# Editing an antibody against the LexA repressor

The antibody fragment studied here covers a patch of short strands and loops on the bacterial LexA repressor, where hydrophobic side chains lie among histidines and charged residues. All structures are computed, and the outcomes come from evaluating their interfaces, not from experiment.

Target: MYEDLSSKQLEILKYMKQEISSKGYPPSVREMCQAVGLRSTSTVHGHLNKLEEKGYIRRDPTKPRAIEILSGDDHYDVKLHKEIIHVPILGKVTAGEPILAVENIEETFPLPIDFLSNSNEDVFILSIKGESMIETGILDGDYVIVRKQSHAANGDIVVALLENEATVKRFYHEGDHVRLQPENKYMEPIIVKDVAILGKVIGVFRKM

Starting design: VH: QVQLQESGPGLVAPSQSLSITCTVSGFSLTNYQINWVRQPPGKGLEWLGMILLEWFTFYNSALKSRLSISKDNSKSQVFLKMNSLHTDDTARYYCARMEIGKMDYWGQGTTVTVSS VL: DIVLTQSPASLSASVGETVTITCRASGNLRGVLAWYQQKQGKSPQLLVYYASNLGDGVPSRFSGSGSGTQYSLKINSLQPDDFGSYYCQHLDVTLTFGGGTKLEIK

In silico complex, binder last:
Amino acid sequence: MYEDLSSKQLEILKYMKQEISSKGYPPSVREMCQAVGLRSTSTVHGHLNKLEEKGYIRRDPTKPRAIEILSGDDHYDVKLHKEIIHVPILGKVTAGEPILAVENIEETFPLPIDFLSNSNEDVFILSIKGESMIETGILDGDYVIVRKQSHAANGDIVVALLENEATVKRFYHEGDHVRLQPENKYMEPIIVKDVAILGKVIGVFRKM
Amino acid sequence: QVQLQESGPGLVAPSQSLSITCTVSGFSLTNYQINWVRQPPGKGLEWLGMILLEWFTFYNSALKSRLSISKDNSKSQVFLKMNSLHTDDTARYYCARMEIGKMDYWGQGTTVTVSS
Amino acid sequence: DIVLTQSPASLSASVGETVTITCRASGNLRGVLAWYQQKQGKSPQLLVYYASNLGDGVPSRFSGSGSGTQYSLKINSLQPDDFGSYYCQHLDVTLTFGGGTKLEIK
């Protein structure tokens, strides 16, 4: 129920809902002004502040057009209500150890579904051991978020399976061979005729 | 040398289940992706699904509710199961080994006819 | 999901002619495209992978090219053994074939 909103605040909220539903992103402040008959963007900002204070929207100051409409006045809170998926962590990527056995699932990590480019993406997380990717900012002890896929294109950072051992490298297909390139100037690339791909690295996170 | 051979039932009644076995030789099944592809008479190729590891499988989205792919590395066998058959499932069924970017080894295929 | 559209759907040509078959994608394939030949009654056989690399034992009169959403298979100086069907293939999360091109003797 919207009983604590002014008529203009309700108009703005309804317009935002309509535009997000039809376009997939919120309208600009100028569009809101025009839609509800206001002449001043400062007035719209004031209404948006009130809508946020009352828990009807959330804004991310680091993303200029990221406005989320919060559902339900009987479950009011200001925290992010994003759909969460539970992503398996498949153990550590170490030389000489099998990593991808089913029993290696150590725990899950809750990830907002908006992190994924496509809500139907299948992902898993690996912990990183070693320094082969340090020049891309992936350090020993980091976790990588891996999009499960069996393909790669040149320049992708991949999880590759070589004789039951997983490795994280940059992938290049060159003529009749694959070059798995470490991003560490002191390490030599792995050159193979063929390799199985388990996925593409799409994110990194580090527990400090 | 690398070989794949499909073995299936030939004739199956509608509403029943289909089971096809792909037996491989000349390579270790453990680290190679195997794809299943079918071809209805006079029509094009349709990918059904793949398996690399027991937990690493993908399926054709239109068929996934009816498909199951599994393997037994020790027997060098990959298995395709399809439930709830109808006459449109009449096709030649292939298994193929995937290398990066290519399916370079195919079985000769096995024909399955779904008919009363 | 990526959709592959092959053209033409069928093509008649004479021995010695040069033909080009195209594969258009609904999205950027980043060069991950293969071509297969299937002769009547036989299994498909790889011709080209990663857009332009010839498979083992494939004659050099076959060539692949393209990038982004547009790819082509060119067959120079057709031989009698080249008649059959040709399929493009992309692998994303799932694997997709084009609808095929039937190459027939004129």

Numbering runs sequentially along each chain, not by an antibody scheme. Binder residues are marked heavy or light, and all others belong to the target. Each candidate is built on, and compared with, the best design so far, called the incumbent.

Candidate 1. Heavy Phe56Glu with light Tyr49His is expected to be a far weaker binder. In the starting design, heavy Phe56 rests against Lys148, Ser150 and Leu198, and light Tyr49 against His173. The candidate has no reliable pose, so its contacts are unknown, but a carboxylate plausibly suits the surface by Leu198 poorly.

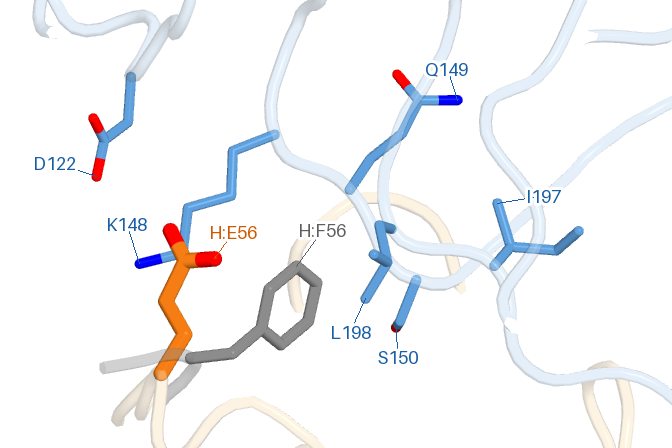
Heavy Phe56Glu is laid onto the earlier pose near Lys148, Ser150 and Leu198, with the old side chain gray, the new one orange and target residues blue. Dashes in these pictures mark polar contacts in a single prediction; the text counts only contacts that most of the models share.

Candidate 2. Light Tyr49Arg and light Asp92Leu also give a much weaker predicted binder, with no dependable placement. Light Asp92 forms a salt bridge with Arg147 and a side-chain hydrogen bond to His151, neither of which leucine can make. The aromatic ring against His173 goes too, so either edit could be responsible.

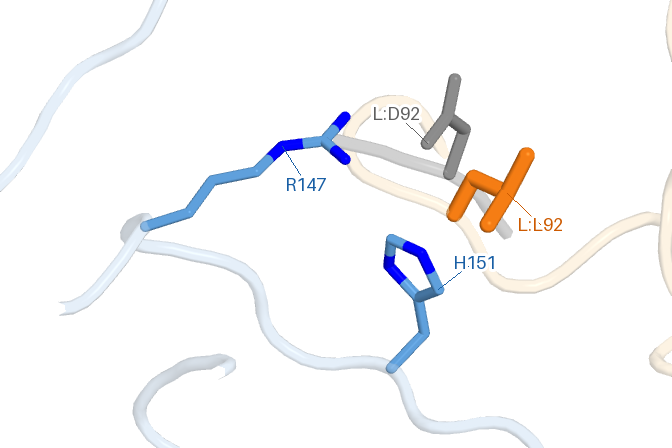
Light Asp92Leu is laid onto the earlier pose beside Arg147 and His151.

Candidate 3. With heavy Phe56Gly and heavy Phe58Gly, expected binding falls sharply and the pose is unresolved. Both rings lean on Lys148, and heavy Phe58 also meets Gln149. Glycines would remove that packing and probably loosen the CDR-H2 loop.

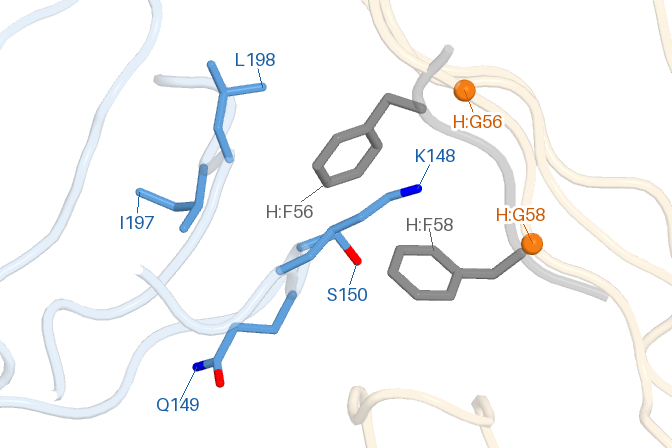
Heavy Phe56Gly and Phe58Gly are laid onto the earlier pose near Lys148, Gln149 and Leu198.

Candidate 4. Heavy Phe56Tyr plus heavy Glu99Gln is expected to bind about as well as the incumbent. Tyrosine keeps Lys148 and Leu198 and adds hydrogen bonds to nearby target backbone. Glutamine removes a like-charge pairing with Asp194 and bonds to the Val195 backbone, but heavy Ile100 loses its backbone hydrogen bond to Asp194. The starting design stays.

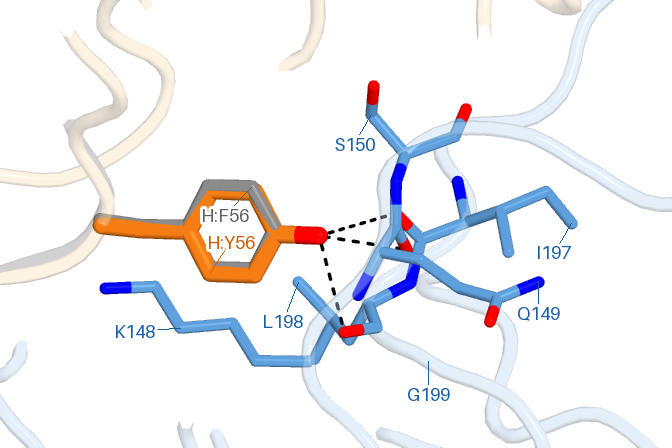
Heavy Phe56Tyr is shown with Lys148, Gln149, Ser150, Ile197 and Leu198.

Candidate 5. Heavy Thr57Ile, Phe58Tyr and Ile100Lys, together with light Asp92Ser, yield a far weaker expected binder with no trustworthy pose. Heavy Thr57 only grazes Lys148, and tyrosine preserves the neighboring ring. Likelier culprits are the charge replacing heavy Ile100 against Phe171 and the loss of the acid facing Arg147.

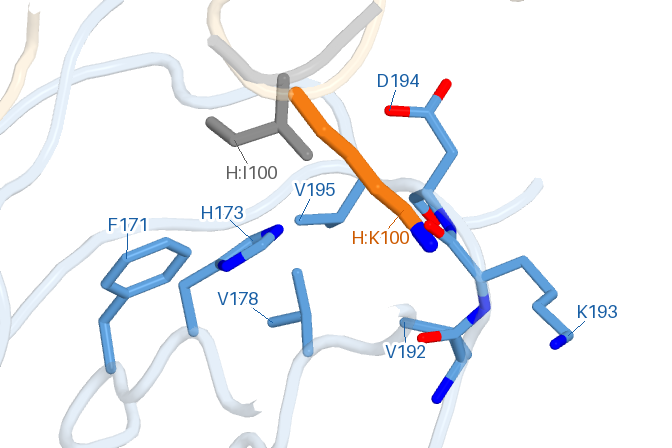
Heavy Ile100Lys is laid onto the earlier pose near Phe171, Val178 and Asp194.

Candidate 6. Heavy Gln33Asp and heavy Glu99Arg produce what is expected to be a stronger binder, and it becomes the incumbent. Arginine turns the like-charge pairing with Asp194 into a salt bridge and reaches Val195, while heavy residue 33 still only brushes Ser150. The charge reversal is an appealing explanation, but it is not isolated. CDR-H2 also resettles, bringing heavy Glu54 to Gly96 and heavy Trp55 to the target's Val93.

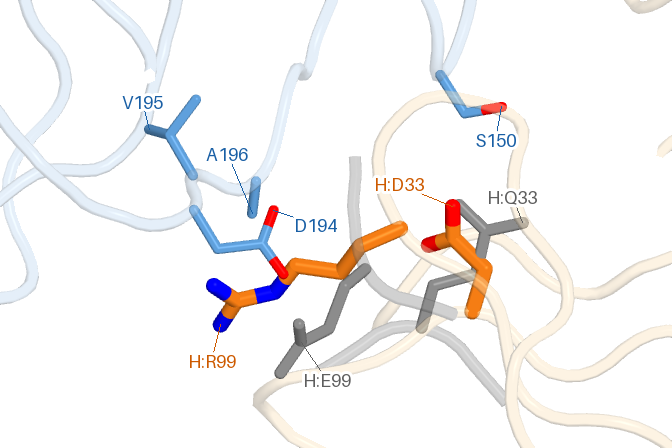
Heavy Glu99Arg and Gln33Asp are shown with Ser150, Asp194 and Val195.

Candidate 7. Heavy Arg99Met with light Val32Ile leaves expected binding essentially unchanged. Methionine gives up the salt bridge but lies along Asp194, Val195 and Ala196, and isoleucine keeps the Ala153 contact. Heavy Lys102 now pairs with Asp194, which may compensate.

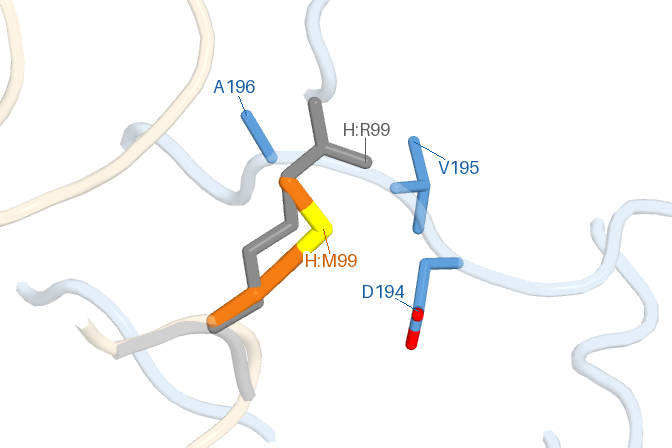
Heavy Arg99Met is shown beside Asp194, Val195 and Ala196.

Candidate 8. Heavy Trp55His and heavy Ile100Met make a comparable binder in the prediction. Histidine keeps Pro98 and bonds to the Gly96 backbone, but lacks tryptophan's reach to Leu161 and Leu198. Methionine fits against Phe171 and Val178, where isoleucine sits loosely in this incumbent. Gains and losses may cancel.

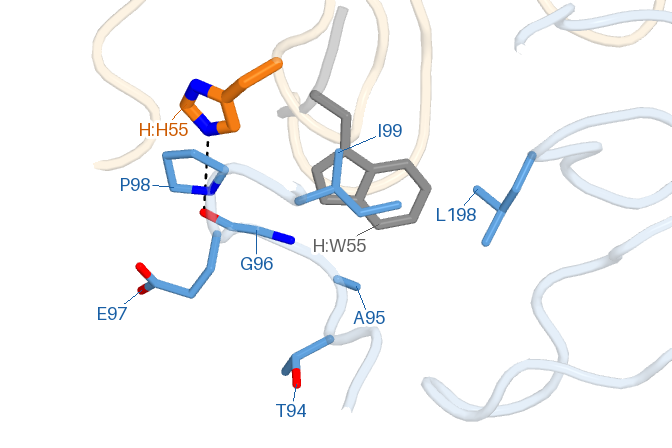
Heavy Trp55His is shown with Gly96, Glu97, Pro98 and Leu198.

Candidate 9. After light Arg30Lys and light Tyr49His, predicted binding is about level. Lysine keeps Ala153 but loses the Asp156 salt bridge and the bond to the Asn154 backbone, and histidine hardly reaches His173. Light Asn53 gains contact with Gly175, though the contacts do not really explain the tolerance. It does cast suspicion on heavy Phe56Glu in candidate 1.

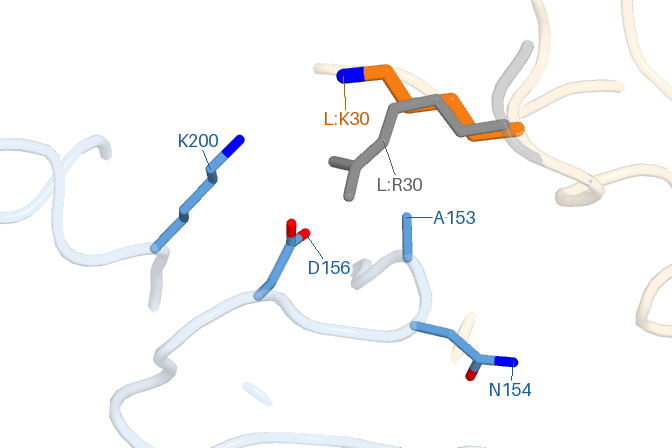
Light Arg30Lys is shown with Ala153, Asn154, Asp156 and Lys200.

Candidate 10. Heavy Leu53Met and Phe56Val, combined with light Val32Ile and Val93Phe, are expected to give a weaker binder. Heavy Phe56 now spans Ile99, Leu100, Phe124 and Lys148, and valine retains only Lys148. Methionine gains Ala196 and Leu198, the new light-chain ring adds Asn118 and Glu121, and isoleucine keeps Ala153. The lost hydrophobic cover may outweigh these additions.

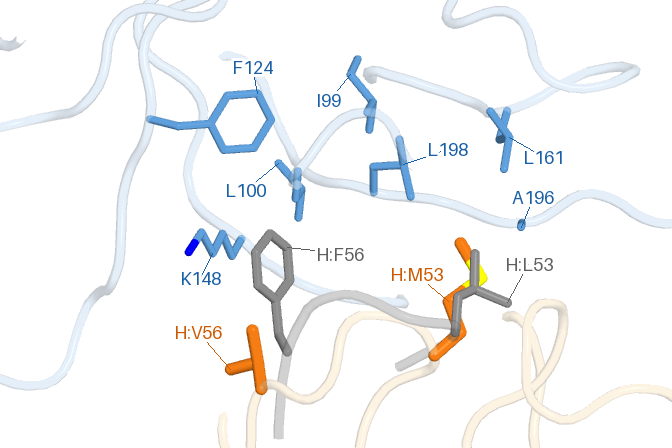
Heavy Phe56Val and Leu53Met are shown with Ile99, Leu100, Phe124, Lys148 and Leu198.

Candidate 11. Heavy Glu54Tyr, Arg99Lys and Ile100Pro, with light Asn53Glu, bring no clear change in expected binding. Tyrosine moves from the Gly96 region to Ile99 and Leu198, hydrogen bonding to the backbone of each. Proline meets Val195 and Ile197, and glutamate meets His173 and Gly175. Lysine touches Asp194 without a salt bridge, perhaps offsetting those gains.

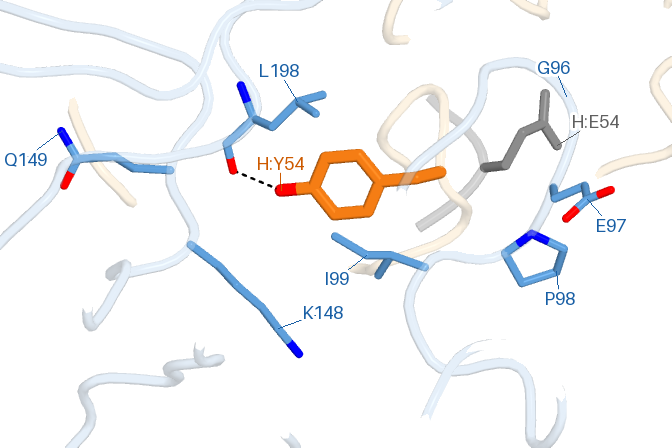
Heavy Glu54Tyr is shown with Gly96, Glu97, Ile99 and Leu198.

Candidate 12. Heavy Leu52Phe paired with light Tyr50Ile is expected to be a much weaker binder. Phenylalanine extends from Ser150 to Gln149 and Leu198, but heavy Glu54 and Trp55 lose contacts, suggesting a displaced loop. Isoleucine keeps His173 while forfeiting tyrosine's contact with Phe171 and its hydrogen bond to the Ala152 backbone. Either edit could account for the drop.

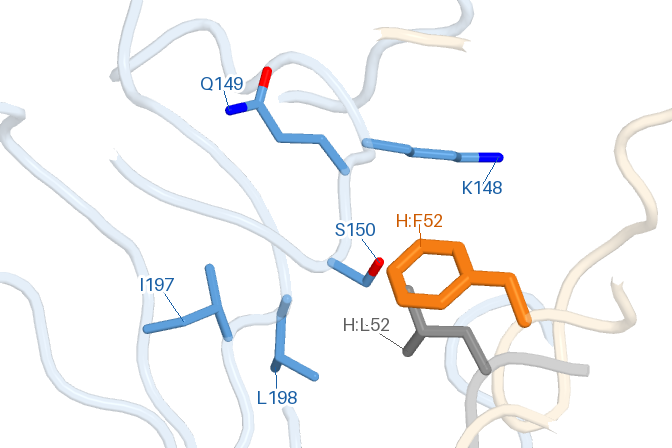
Heavy Leu52Phe is shown with Gln149, Ser150 and Leu198.

Candidate 13. Heavy Ile100Glu and light Asp92Ser greatly weaken predicted binding and leave the pose uncertain. Glutamate would put an acid near Asp194 and among valines and an isoleucine, while serine cannot form the Arg147 salt bridge. As in candidate 5, the two positions change together, so their effects cannot be separated.

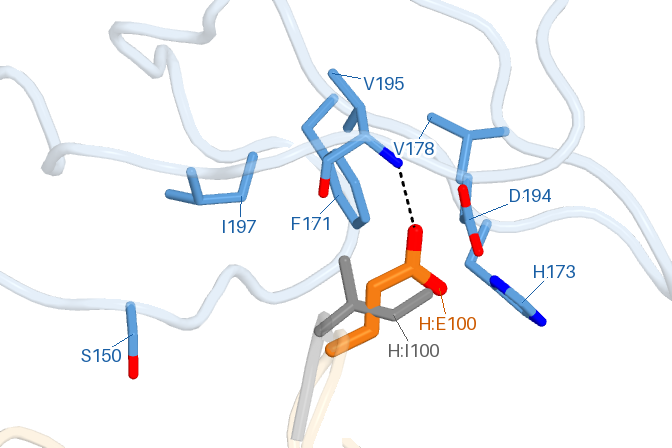
Heavy Ile100Glu is shown near Phe171, Val178, Asp194, Val195 and Ile197.

Candidate 14. A stronger binder is expected from heavy Leu52Asn and heavy Glu54Gly, and both are carried forward. Asparagine only skims Ser150 and Leu198, while glycine makes a backbone-to-backbone hydrogen bond with Ile99. Heavy Met50 gains Ser150 and heavy Leu53 gains Leu161 and Ala196, although heavy Trp55 loses some contacts. The loop may simply seat better, since the Ile99 bond also appears in candidates 8 and 11 without a net gain.

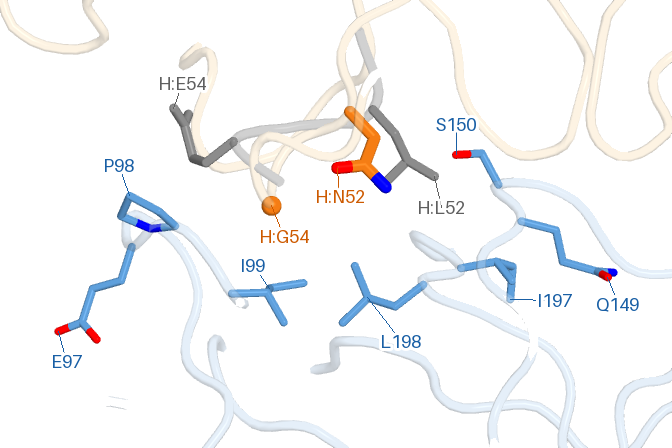
Heavy Glu54Gly and Leu52Asn are shown with Ile99, Ser150 and Leu198.

Candidate 15. Heavy Ile34Val and Lys102Arg, with light Asn53Ser and Leu95His, are expected to make a stronger binder, the new incumbent. Serine hydrogen bonds to His173 and the Gly175 backbone, which asparagine only brushes. Heavy Ile100 regains Phe171 and its backbone bond to Asp194. Arginine remains at the fringe of Asp194, and the valine and histidine make no lasting target contact. Serine offers the most direct explanation, though indirect effects remain possible.

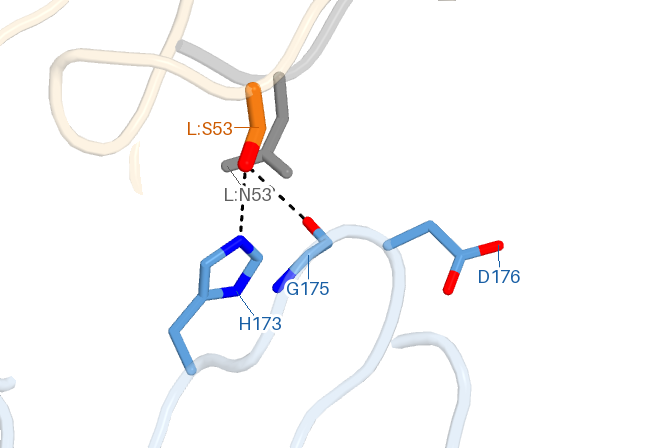
Light Asn53Ser is shown with His173, Gly175 and Asp176.

Candidate 16. Heavy Asn52Trp plus light Ser53Asp gives a weaker expected binder. Tryptophan presses against Ser150 and Leu198 and bonds to the Ile197 backbone, but heavy Met50, Trp55 and Ile100 lose interactions. Aspartate keeps the hydrogen bond to His173 and loses the one to Gly175. As in candidate 12, a large ring at heavy 52 may disturb its neighbors.

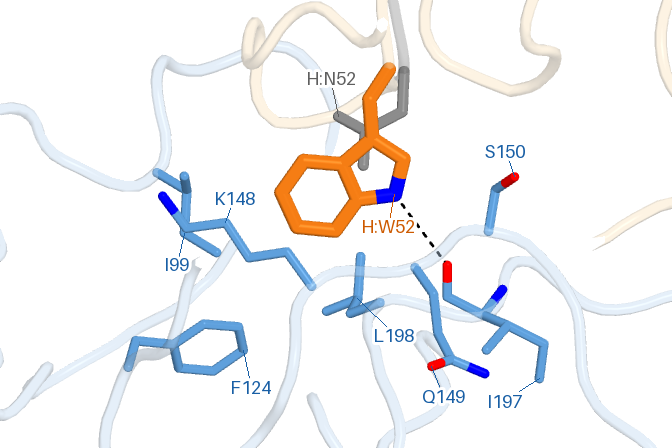
Heavy Asn52Trp is shown with Ser150, Ile197 and Leu198.

Candidate 17. Heavy Thr30Asn and heavy Phe56Leu are expected to bind much like the incumbent, which stays. Asparagine keeps the Gly96 contact. Leucine loses Phe124 but still covers Ile99, Leu100 and Lys148, suggesting that hydrophobic reach matters more here than aromaticity.

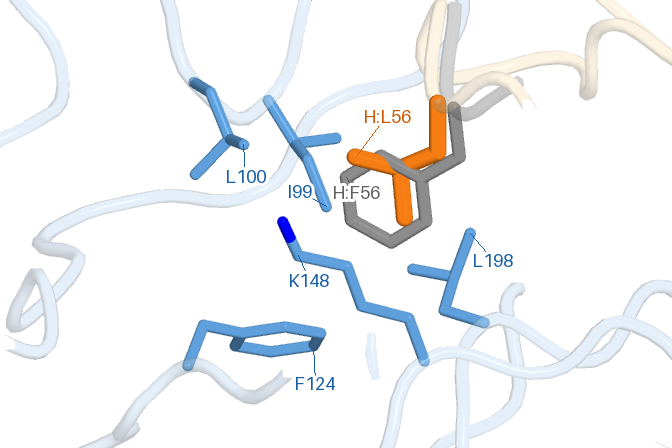
Heavy Phe56Leu is shown with Ile99, Leu100, Phe124 and Lys148.

The best design is candidate 15, which has a confidently modelled interface and is expected to be a far stronger binder than the start. It carries heavy Gln33Asp, Ile34Val, Leu52Asn, Glu54Gly, Glu99Arg and Lys102Arg, and light Asn53Ser and Leu95His.

Final design: VH: QVQLQESGPGLVAPSQSLSITCTVSGFSLTNYDVNWVRQPPGKGLEWLGMINLGWFTFYNSALKSRLSISKDNSKSQVFLKMNSLHTDDTARYYCARMRIGRMDYWGQGTTVTVSS VL: DIVLTQSPASLSASVGETVTITCRASGNLRGVLAWYQQKQGKSPQLLVYYASSLGDGVPSRFSGSGSGTQYSLKINSLQPDDFGSYYCQHLDVTHTFGGGTKLEIK

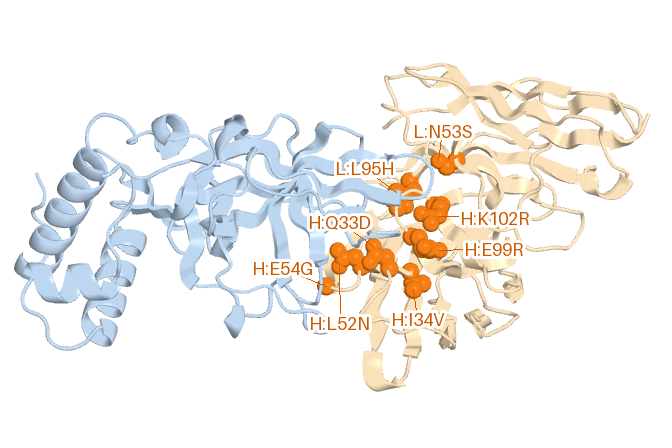
The final complex is shown with the target pale blue, the binder pale orange and side chains that differ from the start as orange spheres.

Because every edit comes with others, the lessons are inferences. In CDR-H2, the predictions favor a sizeable, largely nonpolar side chain at heavy 56 against Ile99, Leu100 and Lys148: phenylalanine, tyrosine or leucine, rather than valine, glycine or glutamate. They also favor keeping heavy Phe58 on Lys148, with compact residues at heavy 52 and 54 and no large ring at heavy 52.

In CDR-H3, the preferred design offers Asp194 an arginine at heavy 99, although methionine and lysine appear tolerated. Heavy 100, near Phe171 and Ile197, is best kept nonpolar, since both candidates with a charge there fare badly.

On the light chain, the predictions favor Tyr50 against Phe171 and His173, and a small hydroxyl at position 53 for His173 and Gly175. Light 30 and 49 seem more forgiving, at least toward lysine and histidine. Replacing light Asp92 beside His151 is best avoided: every candidate that does so is expected to be a far weaker binder, even though the final model lacks its salt bridge to Arg147.